# Nanobody variants against the bacterial toxin HicA

Target, toxin HicA: MKVDDVVARMAANPRNVRYADLVRVCEHHFGTPRRSGGSHAVFRTPWPGDPRVNIQDDHGKAKAYQVRQVLAAIDRLTEGGAT

Starting nanobody, numbered sequentially along the chain: EVQLVESGGGVVQPGGSLRLSCAASGFRISRVYMYWYRQAAGIERELIASITSEGGIYYVDSVKGRFTISRDNSENTMYLQMNSLRAEDTGLYYCARYAPFDPDYRDDDGEWPMYWGQGTLVTVSS

All structures and binding effects described here are computed, not measured.

## Position 101 in CDR3

With F101->V in the binder, the complex is predicted to form far less readily. In the starting design, F101 lies against target W47, P51, V53, Q69, A72 and A73, a largely nonpolar patch suited to a broad ring. The valine variant yields no reliable model of the complex, so its contacts are unknown, but the short side chain probably cannot cover this patch. The starting sequence remains the working design.

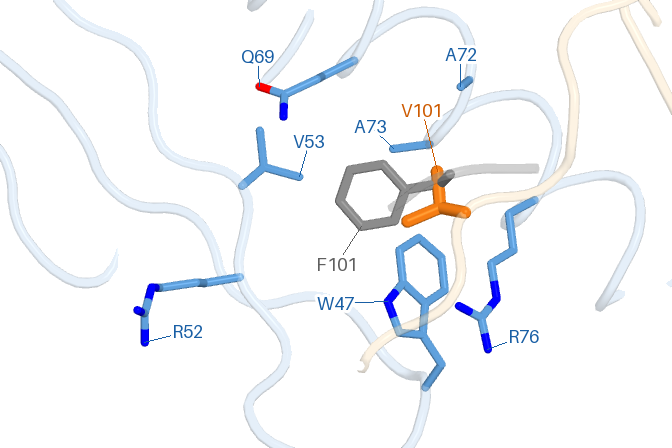
Binder F101->V, with the old side chain in gray, the new one in orange, and target residues including W47, V53, Q69 and A72 in blue. Dashes in these pictures mark polar contacts in a single prediction; only those that persist from model to model count as bonds in the text.

## Positions 33 and 32 in CDR1

The binder receives Y33->L, and the predicted outcome is an improvement in binding. The tyrosine touches target V7 and I74, whereas the leucine meets target A11 and L71. Both keep a backbone hydrogen bond to target D75. A compact aliphatic side chain seems to fit this nonpolar helical surface better than a long ring with a polar tip. L33 enters the working design.

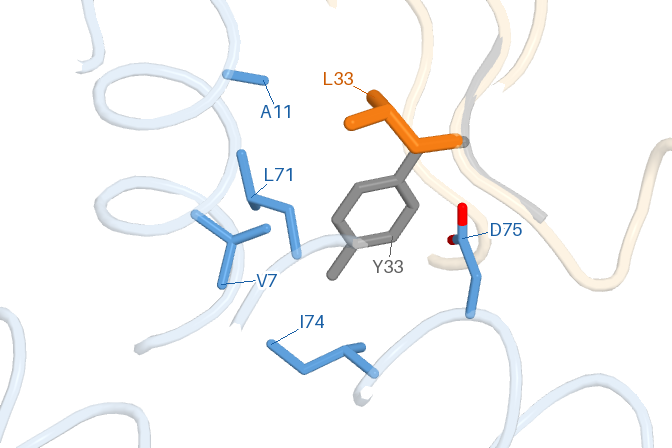
Binder Y33->L beside target V7, A11, L71, I74 and D75.

The effect of V32->Y on modelled binding is detrimental. Either side chain rests against target D75 and E79, but with tyrosine the salt bridge between binder R97 and target E79 disappears. The bulky ring may disturb that charge pair while finding no new partner of its own. V32 stays.

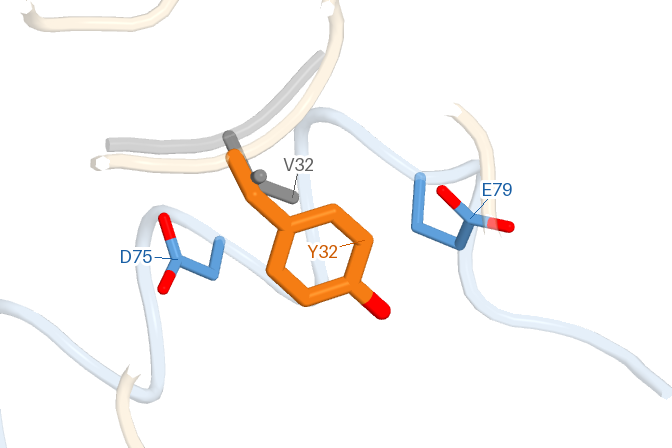
Binder V32->Y beside target D75 and E79.

## Position 56 in CDR2

For G56->T, the direction of predicted binding is sharply upward. Glycine offers only a backbone hydrogen bond to target D4. Threonine also hydrogen-bonds to D4 and adds packing against target A8. Its hydroxyl and methyl groups plausibly match an acid and a small nonpolar residue lying one helical turn apart. T56 joins L33 in the working design.

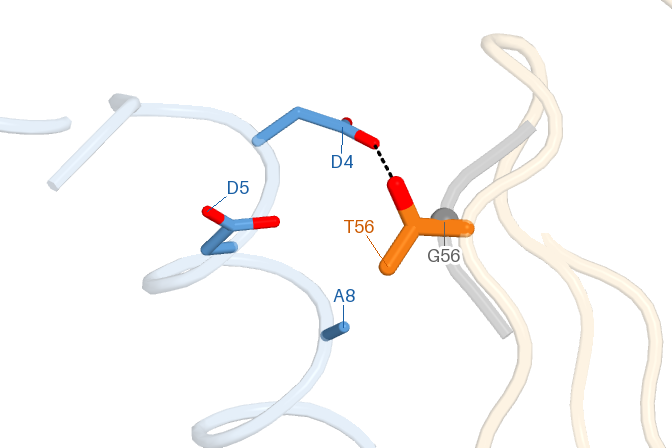
Binder G56->T with target D4, D5 and A8.

## Along CDR3

Once F101->P is introduced, the modelled interaction weakens. In the working design, F101 reaches target W47, P51, A72, A73 and R76, while proline retains only A72 and A73. Proline also constrains the backbone, but since valine fares poorly too, the simplest inference is that this site needs the reach of a large side chain. F101 is kept.

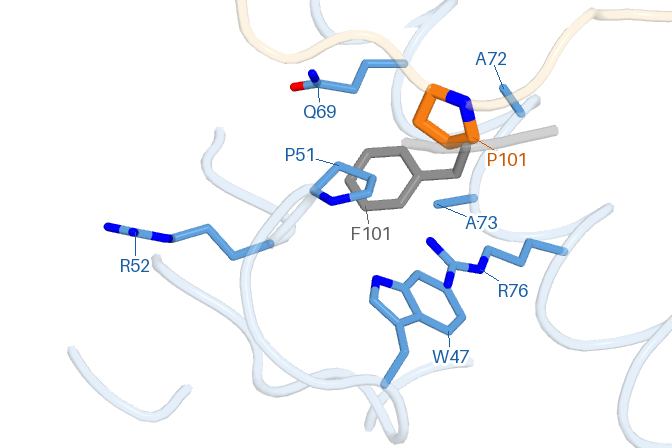
Binder F101->P among target residues including W47, P51, A72, A73 and R76.

With A99->R, the complex is expected to form about as readily as before. Alanine only grazes target A72, and the much longer arginine does no more, finding no acidic partner on the target. Binder F101 loses its contact with target P51 at no evident cost. The working design keeps A99.

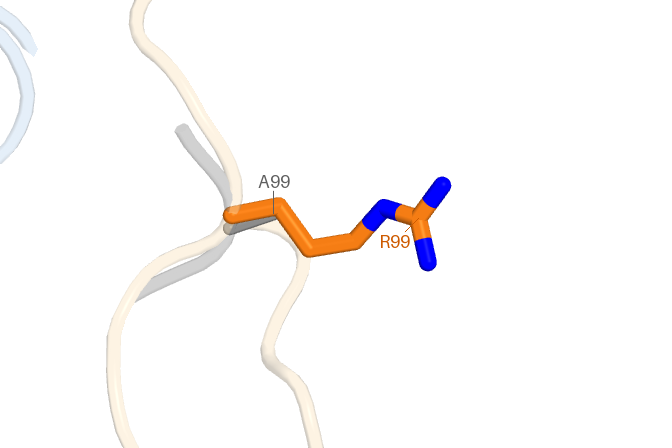
Binder A99->R, with no target residue near enough to be drawn.

The next replacement is R97->S, and the computed outcome is a steep decline in binding. Binder R97 forms a salt bridge with target E79, which a short, neutral serine cannot reproduce. The variant cannot be placed on the target with confidence, so the explanation is an inference, although it agrees with the loss of the same bridge under V32->Y. R97 is retained.

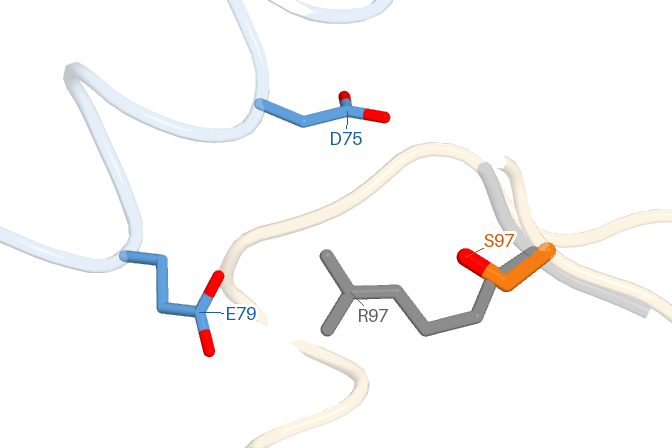
Binder R97->S with target D75 and E79.

The predicted effect of G110->F is neutral. Neither glycine nor phenylalanine holds a lasting contact with the target in this comparison, so the added ring apparently has no surface to lie against. The replacement is not carried forward.

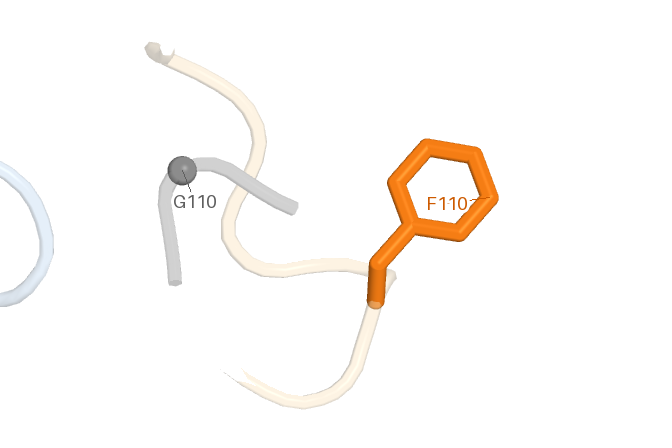
Binder G110->F, with the old binder superimposed on the new pose and no target residue near enough to be drawn.

## Positions 54 and 52 in CDR2

For E54->M, computed binding moves in neither direction. Binder E54 touches target D4, bringing like charges close together. Methionine keeps the contact and removes the repulsion, while elsewhere binder Y98 loses touch with target A72. These effects may offset each other, or the repulsion may be mild to begin with. E54 remains.

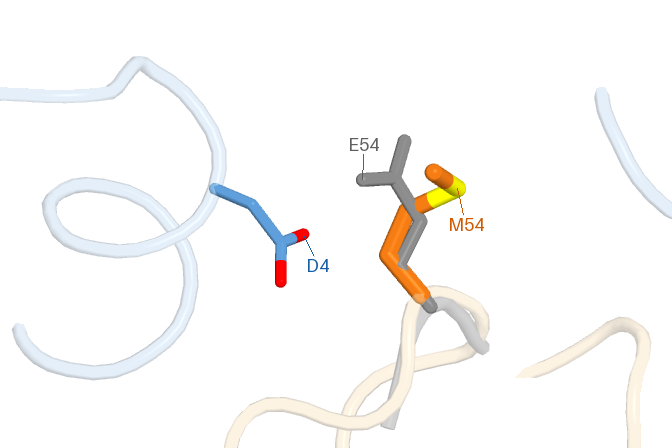
Binder E54->M next to target D4.

Once T52->V is in place, the predicted interaction weakens. Threonine hydrogen-bonds to target D4 and nestles against both D4 and A8, whereas valine keeps only the A8 contact. The hydrogen bond from binder T56 to target D4 is lost as well. Valine has nearly the shape of threonine, which points to the missing hydroxyl as the likely cause. The working design keeps T52.

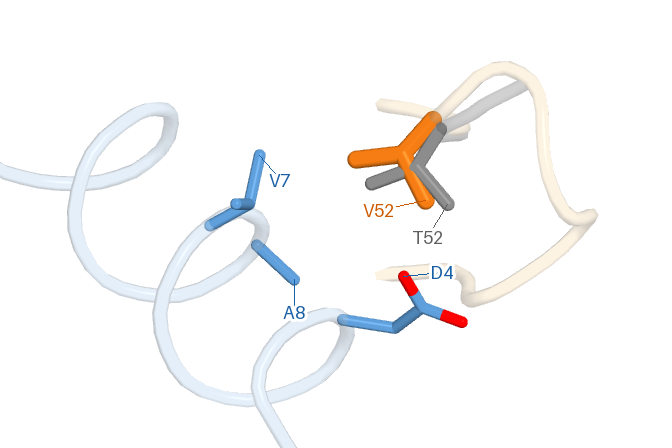
Binder T52->V with target D4, V7 and A8.

## Side chains facing target R68 and A11

With Y98->I, the modelled complex forms about as readily. Isoleucine preserves the tyrosine's contacts with target L71 and A72 but not with R68. Elsewhere, backbone hydrogen bonds appear from binder D102 and P103 to target Q69 and from binder D109 to target R15, while binder Y35 loses its bond to the backbone of target A11. The gains and losses may roughly balance, and Y98 stays.

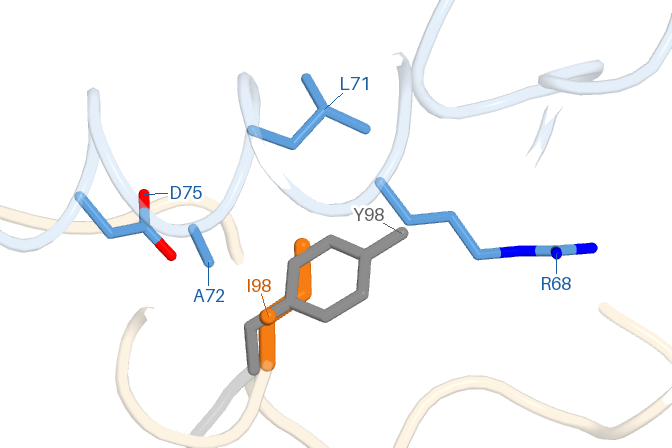
Binder Y98->I beside target R68, L71, A72 and D75.

The binder receives Y35->I, and predicted binding is essentially unchanged. Tyrosine touches target A11 and hydrogen-bonds to its backbone, whereas isoleucine makes no persistent contact. Binder L33 also loses target A11 and L71, and binder T52 loses target A8. In exchange, binder L47 reaches target A11 and binder T56 settles against target D4 and D5, which may compensate. Y35 is kept.

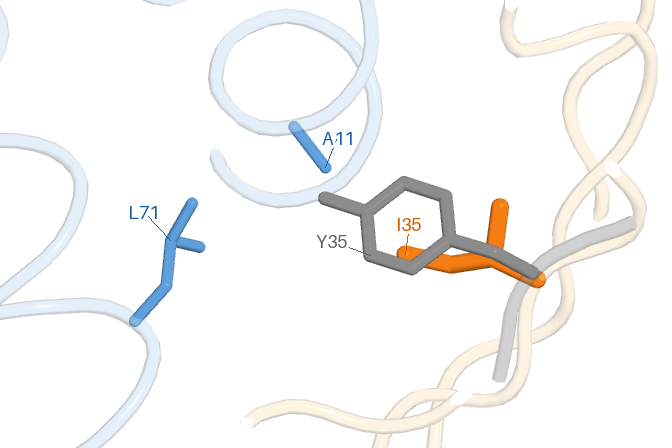
Binder Y35->I with target A11 and L71.

The effect of E111->P on computed binding is neutral. The glutamate forms a salt bridge with target R68, and proline has no stable contact to put in its place. This charge pair therefore appears far more dispensable than the one made by binder R97, though the contacts do not show why. E111 remains in the working design.

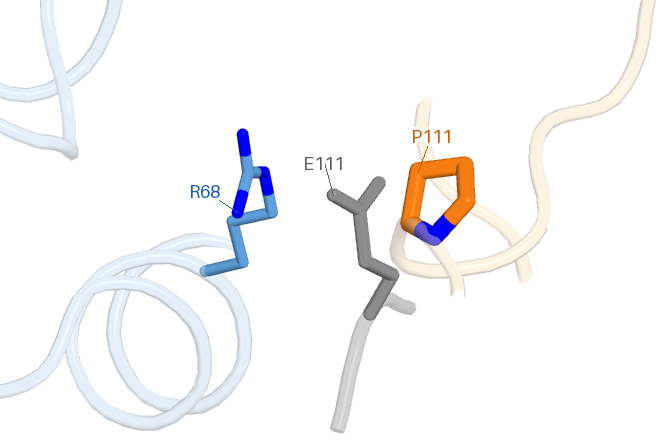
Binder E111->P near target R68.

## Position 58 in CDR2 and position 32 in CDR1

For Y58->I, predicted binding stays level. Tyrosine touches target A12, and isoleucine spreads across target A8, R9 and A12. The wider contact brings no clear benefit, suggesting that extra packing here is worth little. The replacement is set aside.

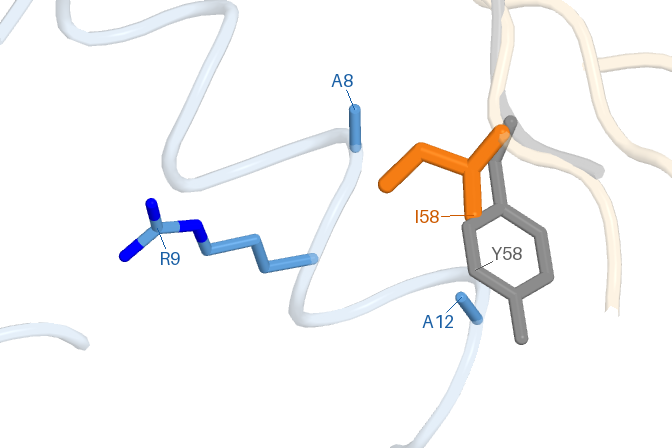
Binder Y58->I alongside target A8, R9 and A12.

Once V32->N is introduced, the modelled interaction holds at about the same strength. Asparagine keeps valine's contacts with target D75 and E79 and adds a hydrogen bond to E79, which may only repay the cost of drawing polar groups out of water. Taken with the tyrosine variant, this suggests that size matters more than polarity here. V32 is retained.

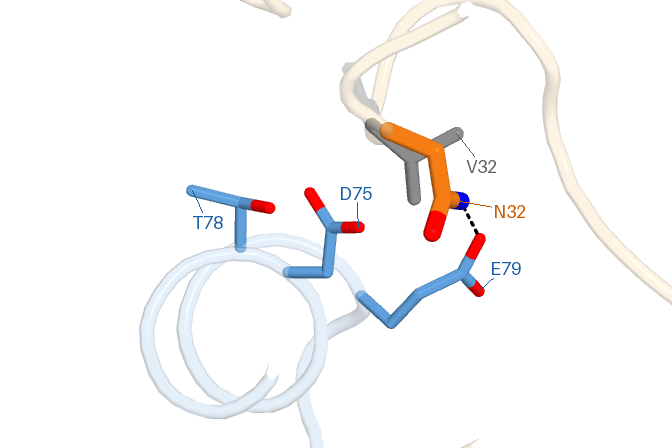
Binder V32->N with target D75, T78 and E79.

With Y58->L, the complex is predicted to form about as readily as with the working design. Leucine trades the contact with target A12 for contacts with target A8 and R9. As with isoleucine, the exact placement of nonpolar bulk at this position seems to matter little. Y58 stays.

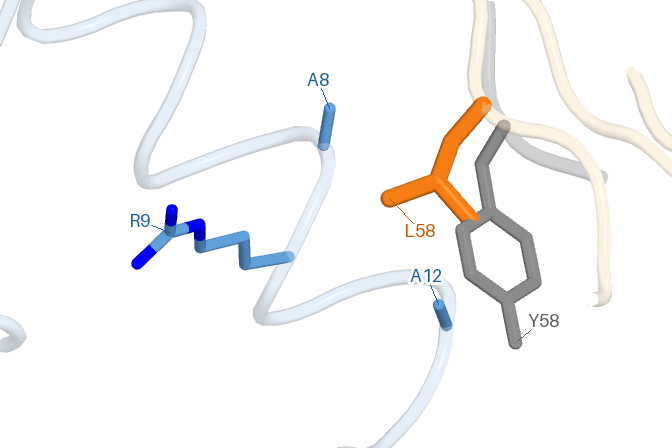
Binder Y58->L alongside target A8, R9 and A12.

## Position 112 in CDR3

The binder receives W112->Y, and the computed outcome is an improvement in binding. Both rings lie against target R68, Q69 and A72, so the contacts differ only elsewhere. Binder D102 and D109 gain backbone hydrogen bonds to target Q69 and R15 respectively, binder E111 gains a salt bridge with target R15, and binder F101 loses touch with target P51. The smaller ring may let CDR3 settle more favorably, although similar backbone bonds accompany Y98->I without a net gain. Y112 is carried forward.

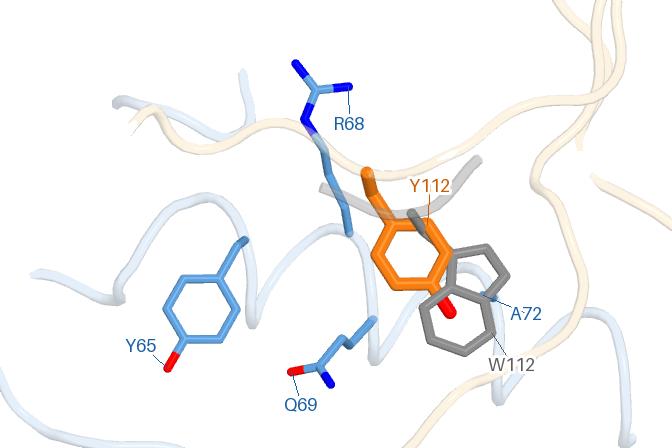
Binder W112->Y with target Y65, R68, Q69 and A72.

## The whole interface

The best design overall carries Y33->L + G56->T + W112->Y. It is predicted to bind far better than the starting nanobody, and its interface is modelled with confidence.

Final sequence: EVQLVESGGGVVQPGGSLRLSCAASGFRISRVLMYWYRQAAGIERELIASITSEGTIYYVDSVKGRFTISRDNSENTMYLQMNSLRAEDTGLYYCARYAPFDPDYRDDDGEYPMYWGQGTLVTVSS

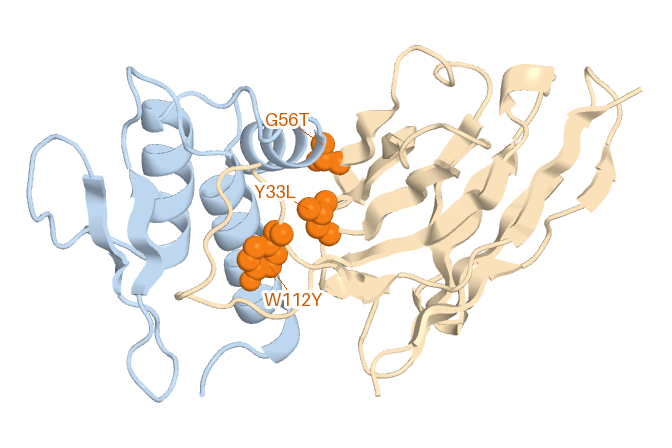
The whole final complex, with the target in pale blue, the binder in pale orange and the side chains that differ from the start as orange spheres.

In CDR3, the predictions favor a large aromatic at binder position 101, covering the patch around target W47, A72 and A73, and an arginine at 97 to pair with target E79. These appear to anchor the interface. Tyrosine is preferred to tryptophan at binder position 112, against target R68, Q69 and A72.

In the other loops, they favor leucine at binder position 33, between target A11 and L71, and threonines at binder positions 52 and 56, each able to hydrogen-bond to target D4 while touching target A8. Binder positions 35, 54, 58, 98, 99, 110 and 111 tolerate the individual replacements tried, as does 32 with asparagine, but show no predicted gain.

The predictions argue against shrinking binder F101, exchanging R97 for a short neutral residue, removing the hydroxyl of T52, or placing a bulky ring at position 32.